How does an antibody grip a surface where oily side chains and acids sit side by side? The oily groups favor being buried, while the carboxylates pay a price for leaving water unless they find polar partners. Our target, an ABM domain-containing protein from Erythrobacteraceae, poses this problem along a strand and its neighboring helices. Every structure here is modelled, and every verdict comes from a calculation on the interface rather than from a binding measurement.

Here is the target: MLIVLAEANLGEGALDAGRDAFPAMVEASRAEEGCLGYSYAVDILDASKFVIVEKWVDDAALAFHFQTPHMAKFQQALQGLDIEITELAKYQADDGSPLM

And here is the starting antibody Fv: VH: EVQLVQSGAEVKKPGSSVKVSCKASGYDFEFDAIHWVRQAPGQGLEWIGEILPALGIFKYNQKFKDRATLTVDKSTSTAYMELSSLRSEDTAVYYCARTILWRKIRALNVWGQGTLVTVSS VL: DIQMTQSPSSVSASVGDRVTITCKASQSSKKRRAWYQQKPGKSPKLLIYKDSNLQSGVPSRFSDSGSGTDFTLTISSLQPEDFATYFCQQHSSGQLTFGGGTKVEIK

Co-folded model of the target and the binder:
């Protein structure tokens, strides 16, 4: 399993400007066969901070994700948004275990 | 080996444009940001902007916002910086440099060799 | 915009000397600072990045310290290869800002 963690800074008005693009990307990404989870969230203490959590079956699923039509459409939409990616990382993970 | 190789020196007239290339190798070009920095003769370093190739996201120093254009060609792993309406004060060495996003590092750990752009009348 | 004041602008020193270079930023930048070395005709080279981490291959005589808006590069025992210009860098609010530079010269 892969976990992708990303963070972004939203410029003023960027969340509203992306009101169609962000949900469309999340919904289409969640529908992918290899997607185990896909979420955008705003930090409760910092409304300009986007937190992105993704879970993928494997590297092939993540590679497919970057070649989808909805990814290409999202990349085009991002060109018009005041957004800065501040962190983008992939982690290899097992199936997990109970917290304790 | 991670490398950034830049295009050769250029001599330009005032009012023209220049486009500097930066070819990356030895890492996954799409997922780390490329920055552009310039240095006028005998002067310090000045940040121009950055681009994240995978998402096509740009950030510019406000000083250059209206004259600088950052682009990428993912198929050749090459970044480009175009500066328009050149003036004599734009004479500088132009560098591309890479930062690592996955470690929350905003440090430029790999630099190109630099491209001298001379603007003379 | 963040303004960076780097001092001194130059220092004349001998091999074996302790050299200290200071940067002062107009805004606090937690762990988003770095130091670079540049020799004449060469590209800048990363020395130290966030949390005082040395870049691979950088000698341990280089260190960084400081907090908030003030941070310092120290060369504990200057070597012949350390004669160069040094730059601090900070990232805040989506912008990278460099200090004006410090030239370390042979006395």
């Amino acid at each position: 399993m892969l976990i992708v963690l990303a963070e972004a800074n939203l410029g003023e008005g960027a969340l509203d400007a992306g009101r169609d693009a962000f949900p469309a990307m999340v919904e289409a990404s969640r529908a992918e066969e290899g997607c185990l989870g896909y979420s955008y969230a705003v930090d409760i203490l910092d409304a300009s901070k986007f937190v992105i959590v993704e879970k993928w079956v494997d590297d092939a699923a993540l590679a497919f994700h970057f070649q989808t039509p909805h990814m290409a459409k999202f990349q085009q939409a991002l060109q018009g948004l005041d957004i800065e990616i501040t962190e983008l990382a992939k982690y290899q993970a097992d199936d997990g275990s109970p917290l304790m | 080996e991670v490398q950034l190789v830049q295009s050769g020196a250029e001599v330009k007239k005032p009012g023209s444009s220049v486009k500097v290339s930066c070819k990356a190798s030895g890492y996954d070009f799409e997922f780390d940001a490329i920055h552009w920095v310039r240095q006028a003769p005998g002067q310090g370093l000045e940040w121009i902007g950055e681009i994240l190739p995978a998402l096509g996201i740009f950030k510019y120093n406000q000083k250059f916002k209206d004259r600088a254009t950052l682009t990428v060609d993912k198929s050749t792993s090459t970044a480009y910086m175009e500066l328009s309406s050149l003036r004599s004060e734009d004479t500088a060495v132009y560098y591309c440099a890479r930062t690592i996003l996955w470690r929350k590092i905003r440090a430029l750990n790999v630099w190109g060799q630099g491209t001298l752009v001379t603007v003379s009348s | 915009d963040i303004q960076m004041t780097q001092s001194p602008s130059s220092v004349s020193a001998s091999v074996g000397d302790r050299v200290t270079i200071t940067c002062k930023a107009s805004q606090s930048s937690k762990k988003r600072r770095a130091w670079y070395q540049q020799k004449p005709g060469k590209s800048p080279k990363l020395l130290i990045y966030k949390d005082s981490n040395l870049q691979s291959g950088v000698p341990s005589r280089f260190s960084d310290s400081g907090s908030g808006t003030d941070f310092t590069l120290t060369i504990s025992s200057l070597q012949p290869e350390d004669f160069a210009t040094y730059f601090c860098q900070q990232h805040s609010s989506g912008q990278l800002t460099f200090g004006g530079g410090t030239k370390v010269e042979i006395k």

The prefixes H: and L: mark the binder's heavy and light chains, and residues without a prefix belong to the target. Numbering runs sequentially along each chain.

At the outset, H:Phe31 rests against Phe66 and Leu88. The second heavy-chain loop covers Leu78, Ile83 and Ile85, the third reaches Leu88 and Ala89, and basic side chains pair with Glu7, Asp82 and Glu84. At each step, a script makes a change to the best design so far, which we call the incumbent.

## Step 1: H:Leu55Ser

We begin with H:Leu55Ser in CDR-H2, and predicted affinity falls. The leucine lies against Leu78 and Ile85, spanning helix and strand. With serine, the binder cannot be placed reliably, so we can only infer that a small hydroxyl group is a poor cover for this oily patch.

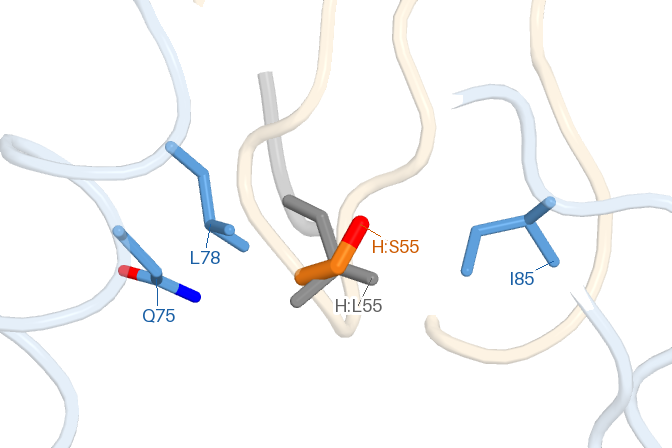
H:Leu55Ser beside Gln75, Leu78 and Ile85, with the old side chain gray, the new one orange and target residues blue. Only one of the repeated predictions is pictured each time, with dashes for its possible hydrogen bonds; the discussion ignores those that don't recur across predictions.

## Step 2: H:Leu52Phe

In the same loop, H:Leu52Phe comes out far ahead in the prediction and gives us a new incumbent. Leucine touches Ile85, whereas the larger ring also reaches Leu88. In CDR-H3, H:Trp102 gains a backbone-to-backbone hydrogen bond with Leu88, and H:Leu101 and H:Arg106 settle against Thr86, although H:Lys104 loses its salt bridge to Glu7. The benefit may lie in how the whole binder sits along the strand.

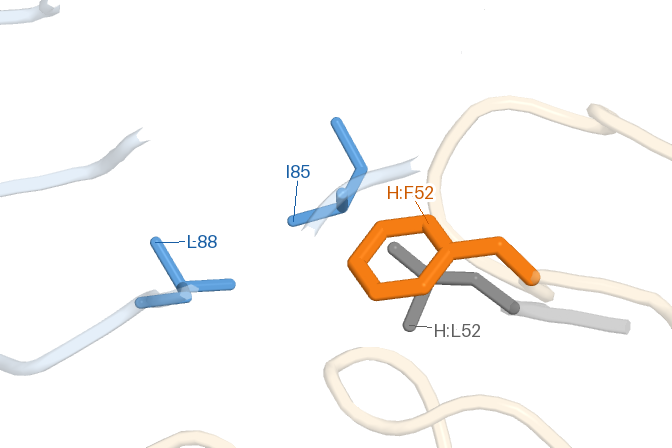
H:Leu52Phe with target residues Ile85 and Leu88.

## Step 3: H:Ala33Arg

With H:Ala33Arg in CDR-H1, predicted affinity rises, and we keep the change. Alanine has no lasting contact with the target. Arginine lies along Glu84, forms a salt bridge with it and hydrogen bonds to the backbone of Ile85. These polar gains apparently outweigh the lost contact between H:Leu55 and Ile85.

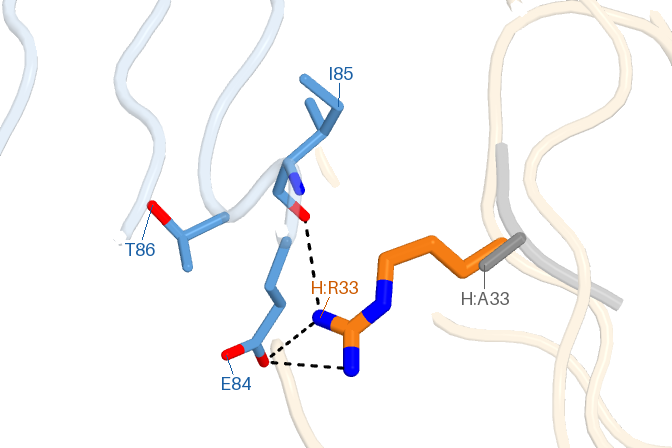
H:Ala33Arg next to Glu84, Ile85 and Thr86.

## Step 4: H:Glu30Leu

H:Glu30Leu, also in CDR-H1, makes a much poorer predicted binder. Neither side chain steadily touches the target. Elsewhere, H:Arg33 no longer lies against Glu84, and L:Arg32 loses a salt bridge to that acid. The effect may be indirect, but the contacts do not show how it arises.

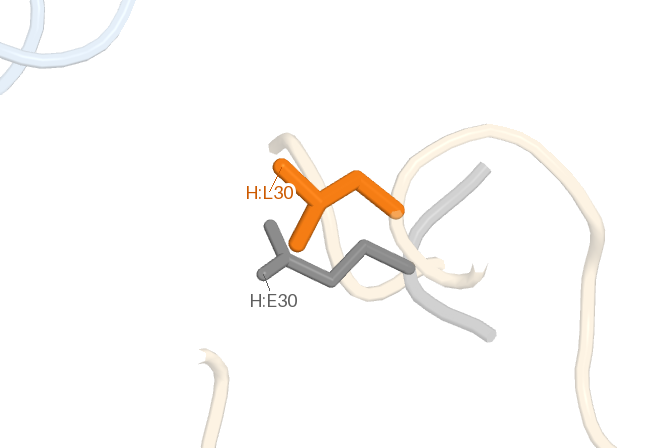
H:Glu30Leu, with no target residue near enough to draw.

## Step 5: H:Phe31Leu

Next door we try H:Phe31Leu, and predicted affinity falls sharply. The ring sits against Phe66 and Leu88, while the leucine variant yields no trustworthy arrangement of the complex. Both residues are hydrophobic, which suggests that the ring's size or flat face matters.

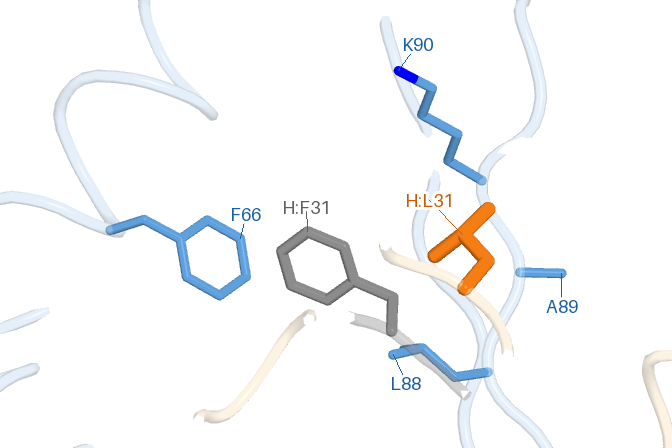
H:Phe31Leu near Phe66, Leu88, Ala89 and Lys90.

## Step 6: L:His91Arg

Over in CDR-L3, L:His91Arg gives a better predicted binder, which becomes the incumbent. Histidine touches Glu84 and hydrogen bonds to it. Arginine keeps the packing and forms a salt bridge, probably a better match for the carboxylate.

The heavy chain adjusts too. H:Leu55 regains Ile85, H:Lys104 hydrogen bonds to Tyr91, and H:Arg106 leans on Glu87. Meanwhile H:Phe52 lets go of Leu88, and H:Ile57 of Ile85.

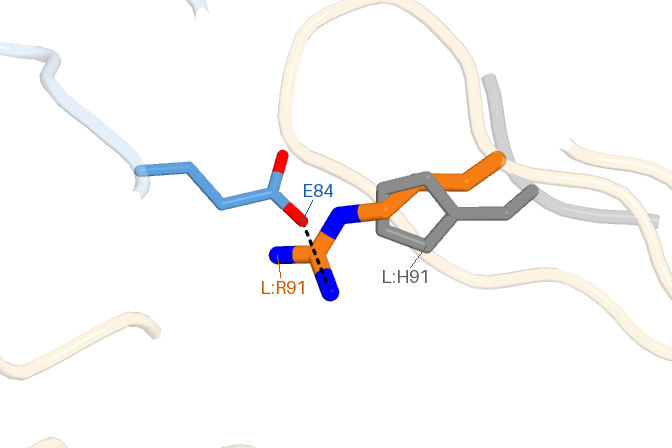
L:His91Arg beside the target's Glu84.

## Step 7: H:Leu101Pro

H:Leu101Pro in CDR-H3 comes out far behind in the prediction. Leucine stretches along the strand from Ile85 to Leu88, and with proline we have no dependable pose to inspect. Proline has less reach, restricts the backbone and lacks an amide hydrogen, any of which could upset a loop lying against a strand.

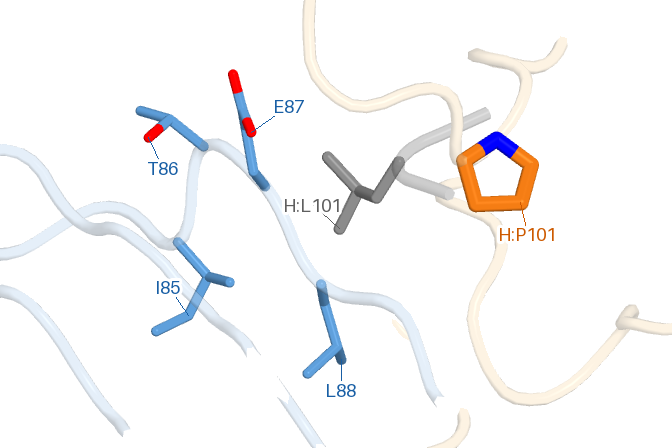
H:Leu101Pro alongside Ile85, Thr86, Glu87 and Leu88.

## Step 8: H:Leu101Val

At the same position, the H:Leu101Val variant is expected to be a weaker binder than the incumbent. Valine holds Glu87 and Leu88, even adding a backbone hydrogen bond to the latter, but gives up Ile85 and Thr86. H:Phe31 also loses Leu88. The shorter side chain seems to lack the reach, even though H:Ile57 returns to Ile85.

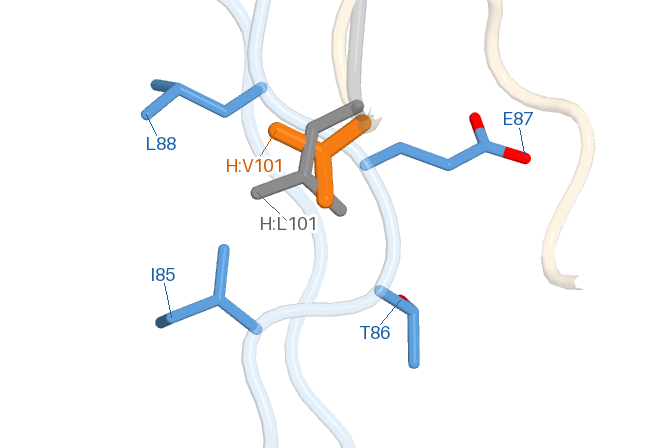
H:Leu101Val with target residues Ile85 through Leu88.

## Step 9: H:Phe31Leu

H:Phe31Leu returns, now with L:Arg91 in place, and again gives a much poorer predicted binder. This time we have a pose, in which leucine keeps no steady hold on Phe66, Leu88 or anything else on the target. H:Lys59 gains a hydrogen bond to the Ile83 backbone, while H:Arg33 loses its packing against Glu84. The ring appears to anchor this part of the site.

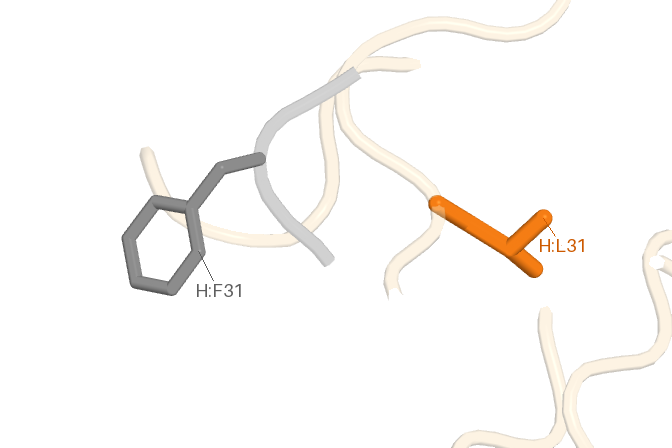
H:Phe31Leu, with the old binder laid onto the new pose and no target residue close enough to draw.

## Step 10: H:Phe52Leu

H:Phe52Leu restores the starting residue, and predicted affinity falls. Both side chains now touch just Ile85, so direct contact with Leu88 cannot be the ring's whole advantage. Among other shifts, H:Phe31 loses Leu88 and H:Arg33 stops lying against Glu84. Phenylalanine may therefore help position its neighbors.

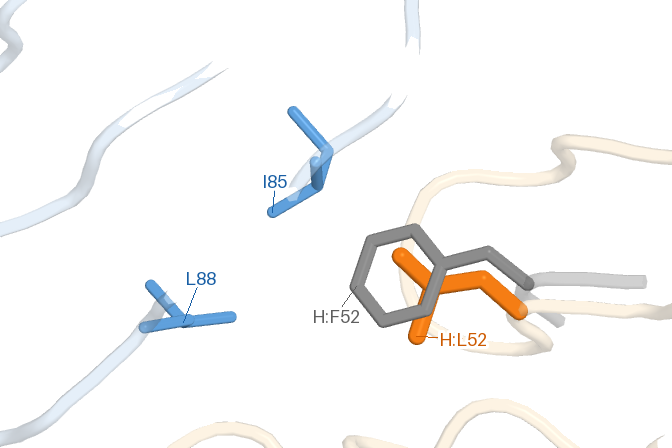
H:Phe52Leu near Ile85 and Leu88.

## Step 11: H:Gly56Leu

H:Gly56Leu in CDR-H2 leaves predicted affinity about where it is, and the incumbent stays. Glycine's backbone hydrogen bond to Gln79 disappears, and leucine finds no lasting partner. That bond presumably adds little, perhaps because water can replace it.

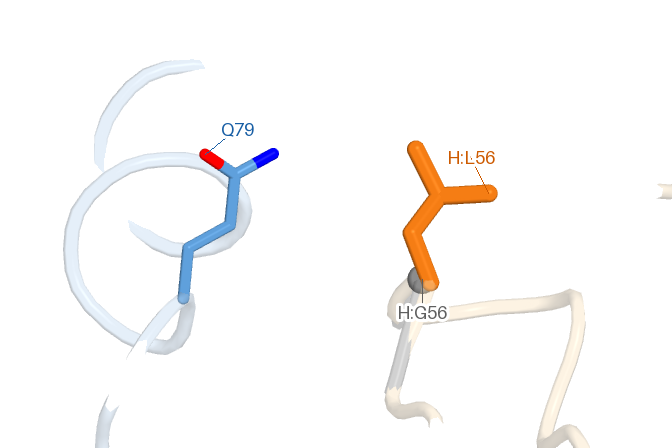
H:Gly56Leu beside Gln79.

## Step 12: H:Glu30Leu

We revisit H:Glu30Leu on the present incumbent, and it comes out roughly level in the prediction, so glutamate remains. As before, neither residue engages the target. The only sequence difference from step 4 is L:Arg91, which might steady the contacts around Glu84, though nothing at position 30 explains the contrast.

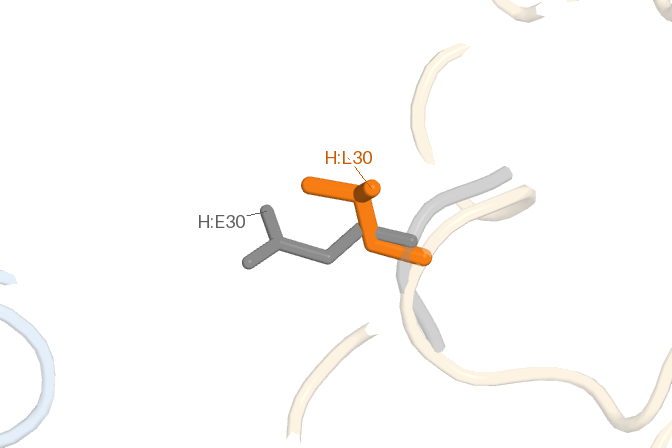
H:Glu30Leu, with no target residue within drawing distance.

## Step 13: H:Arg33Gly

With H:Arg33Gly, the design is expected to be a weaker binder. The salt bridge and packing with Glu84 vanish, along with the hydrogen bond to the Ile85 backbone, although H:Ile57 regains Ile85. Glycine, like the original alanine, seems simply unable to span the gap.

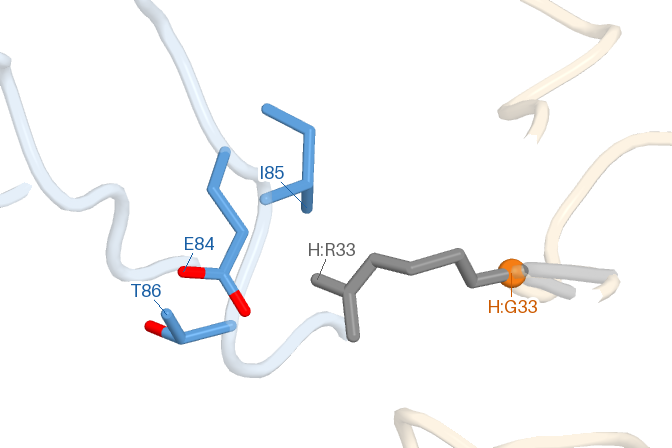
H:Arg33Gly with Glu84, Ile85 and Thr86.

## Step 14: H:Lys104Asp

H:Lys104Asp reverses a charge in CDR-H3, and predicted affinity falls steeply. Lysine rests on Glu87 and hydrogen bonds to Tyr91. Aspartate loses that bond and puts a negative charge against Glu87. That target acid also loses its packing with H:Arg106 and its salt bridge with L:Lys50. Repulsion is a likely cause, and renewed hydrophobic contacts from H:Phe52 and H:Ile57 do not compensate.

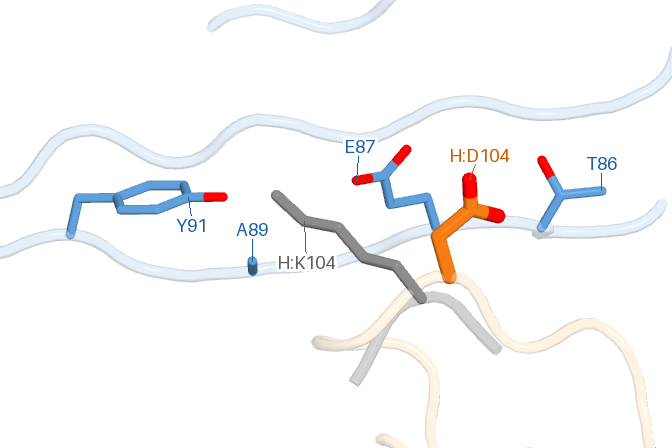
H:Lys104Asp among Thr86, Glu87, Ala89 and Tyr91.

## Step 15: H:Leu101Ile

H:Leu101Ile exchanges one isomer for another and comes out behind in the prediction. Like valine, isoleucine keeps Glu87 and Leu88 but misses Ile85 and Thr86, and H:Phe31 again loses Leu88. Both replacements branch right beside the backbone, so leucine's more distant branch probably fits better.

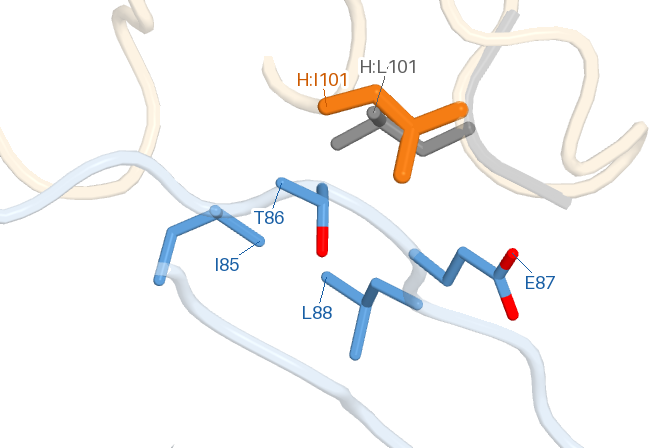
H:Leu101Ile along the stretch from Ile85 to Leu88.

## Step 16: L:Arg91Phe

The L:Arg91Phe variant is expected to be a far weaker binder. The salt bridge to Glu84 is gone, and the ring only grazes that residue. H:Arg33 loses its packing there, and H:Leu101 slips off Glu87 and Leu88, despite gains elsewhere. Histidine and arginine both offer the carboxylate a polar partner, and phenylalanine plausibly suffers for offering none.

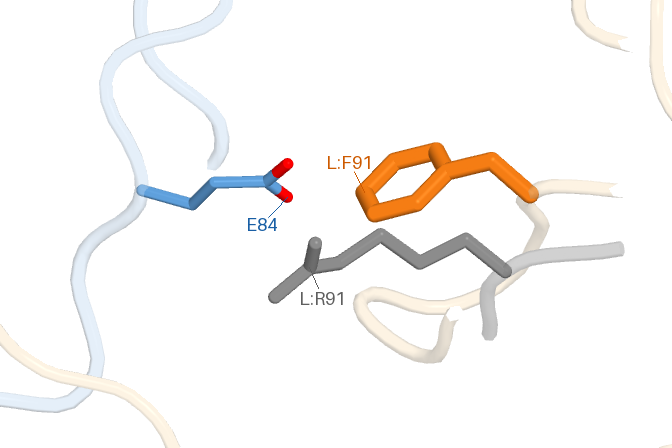
L:Arg91Phe next to Glu84.

## Step 17: H:Glu50Tyr

H:Glu50Tyr removes an acid from CDR-H2, and the result is a poorer predicted binder. You might expect relief, since H:Glu50 sits close to the similarly charged Glu84. Yet tyrosine merely brushes Ile83 and Glu84. Although the L:Gly94 backbone gains a hydrogen bond to Glu84, L:Arg32 and L:Lys50 lose their salt bridges, and L:Arg91 loses its packing. Perhaps the glutamate organizes nearby positive charges, or perhaps tyrosine is too bulky.

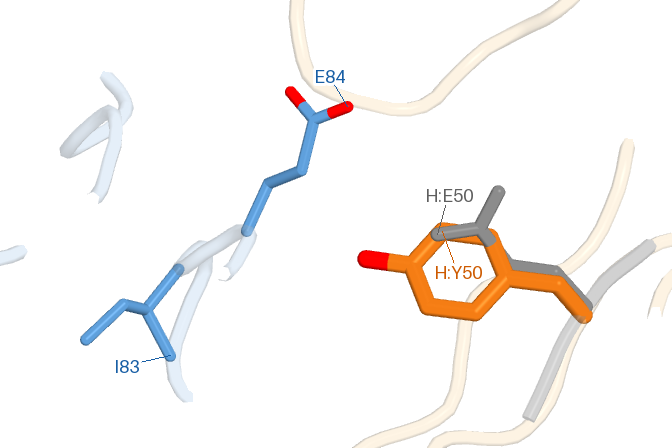
H:Glu50Tyr near Ile83 and Glu84.

## Step 18: H:Lys104Asn

With H:Lys104Asn, predicted affinity falls. Asparagine still touches Glu87 and hydrogen bonds to it, but the bond to Tyr91 is lost. The surrounding contacts shift as they do with aspartate, including loss of the L:Lys50 salt bridge. The predicted order of positive, then neutral, then negative suggests that charge matters here.

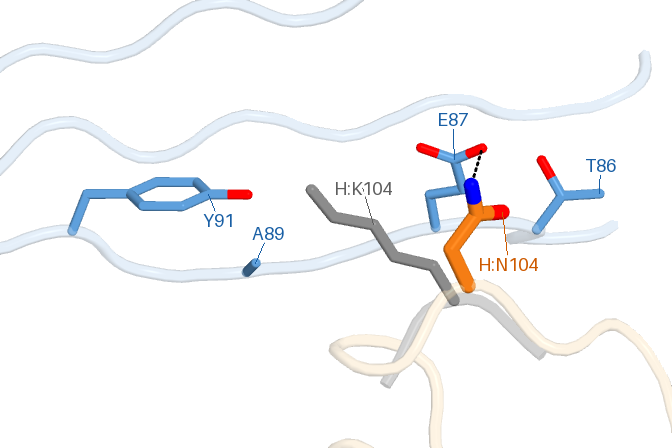
H:Lys104Asn with Thr86, Glu87, Ala89 and Tyr91.

## What this target wants

The best design overall carries H:Leu52Phe, H:Ala33Arg and L:His91Arg. It is a far better predicted binder than the start, and its interface is modelled with confidence.

Here is its sequence: VH: EVQLVQSGAEVKKPGSSVKVSCKASGYDFEFDRIHWVRQAPGQGLEWIGEIFPALGIFKYNQKFKDRATLTVDKSTSTAYMELSSLRSEDTAVYYCARTILWRKIRALNVWGQGTLVTVSS VL: DIQMTQSPSSVSASVGDRVTITCKASQSSKKRRAWYQQKPGKSPKLLIYKDSNLQSGVPSRFSDSGSGTDFTLTISSLQPEDFATYFCQQRSSGQLTFGGGTKVEIK

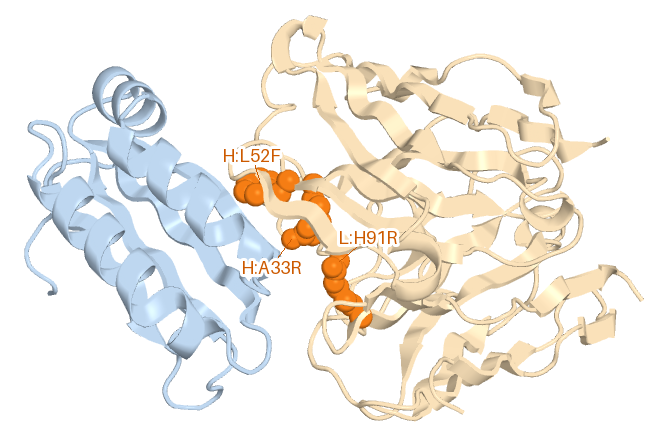
The whole final complex, with the target pale blue, the binder pale orange and the side chains that differ from the start as orange spheres.

For the oily part of the site, the predictions favor particular shapes. They prefer phenylalanine at H:31 against Phe66 and Leu88, and at H:52 against Ile85. They prefer leucine at H:55 across Leu78 and Ile85, and at H:101 along the strand, beside the backbone hydrogen bond from H:Trp102 to Leu88.

For the acids, they favor long, positive side chains. H:Arg33 and L:Arg91 join L:Arg32 around Glu84, while H:Lys104 sits by Glu87 and reaches Tyr91. H:Lys59, H:Arg106 and L:Lys50 supply further salt bridges in the model, although no step changes them.

The predictions argue against shrinking the hydrophobic anchors, placing proline or a beta-branched residue at H:101, or removing positive charge near Glu84 and Glu87. Leucine at H:30 or H:56 earns nothing, and tyrosine is no cure for the apparent charge conflict at H:50. What they favor is a binder that fits closely over the strand's oily residues and meets the acids between them with arginine and lysine.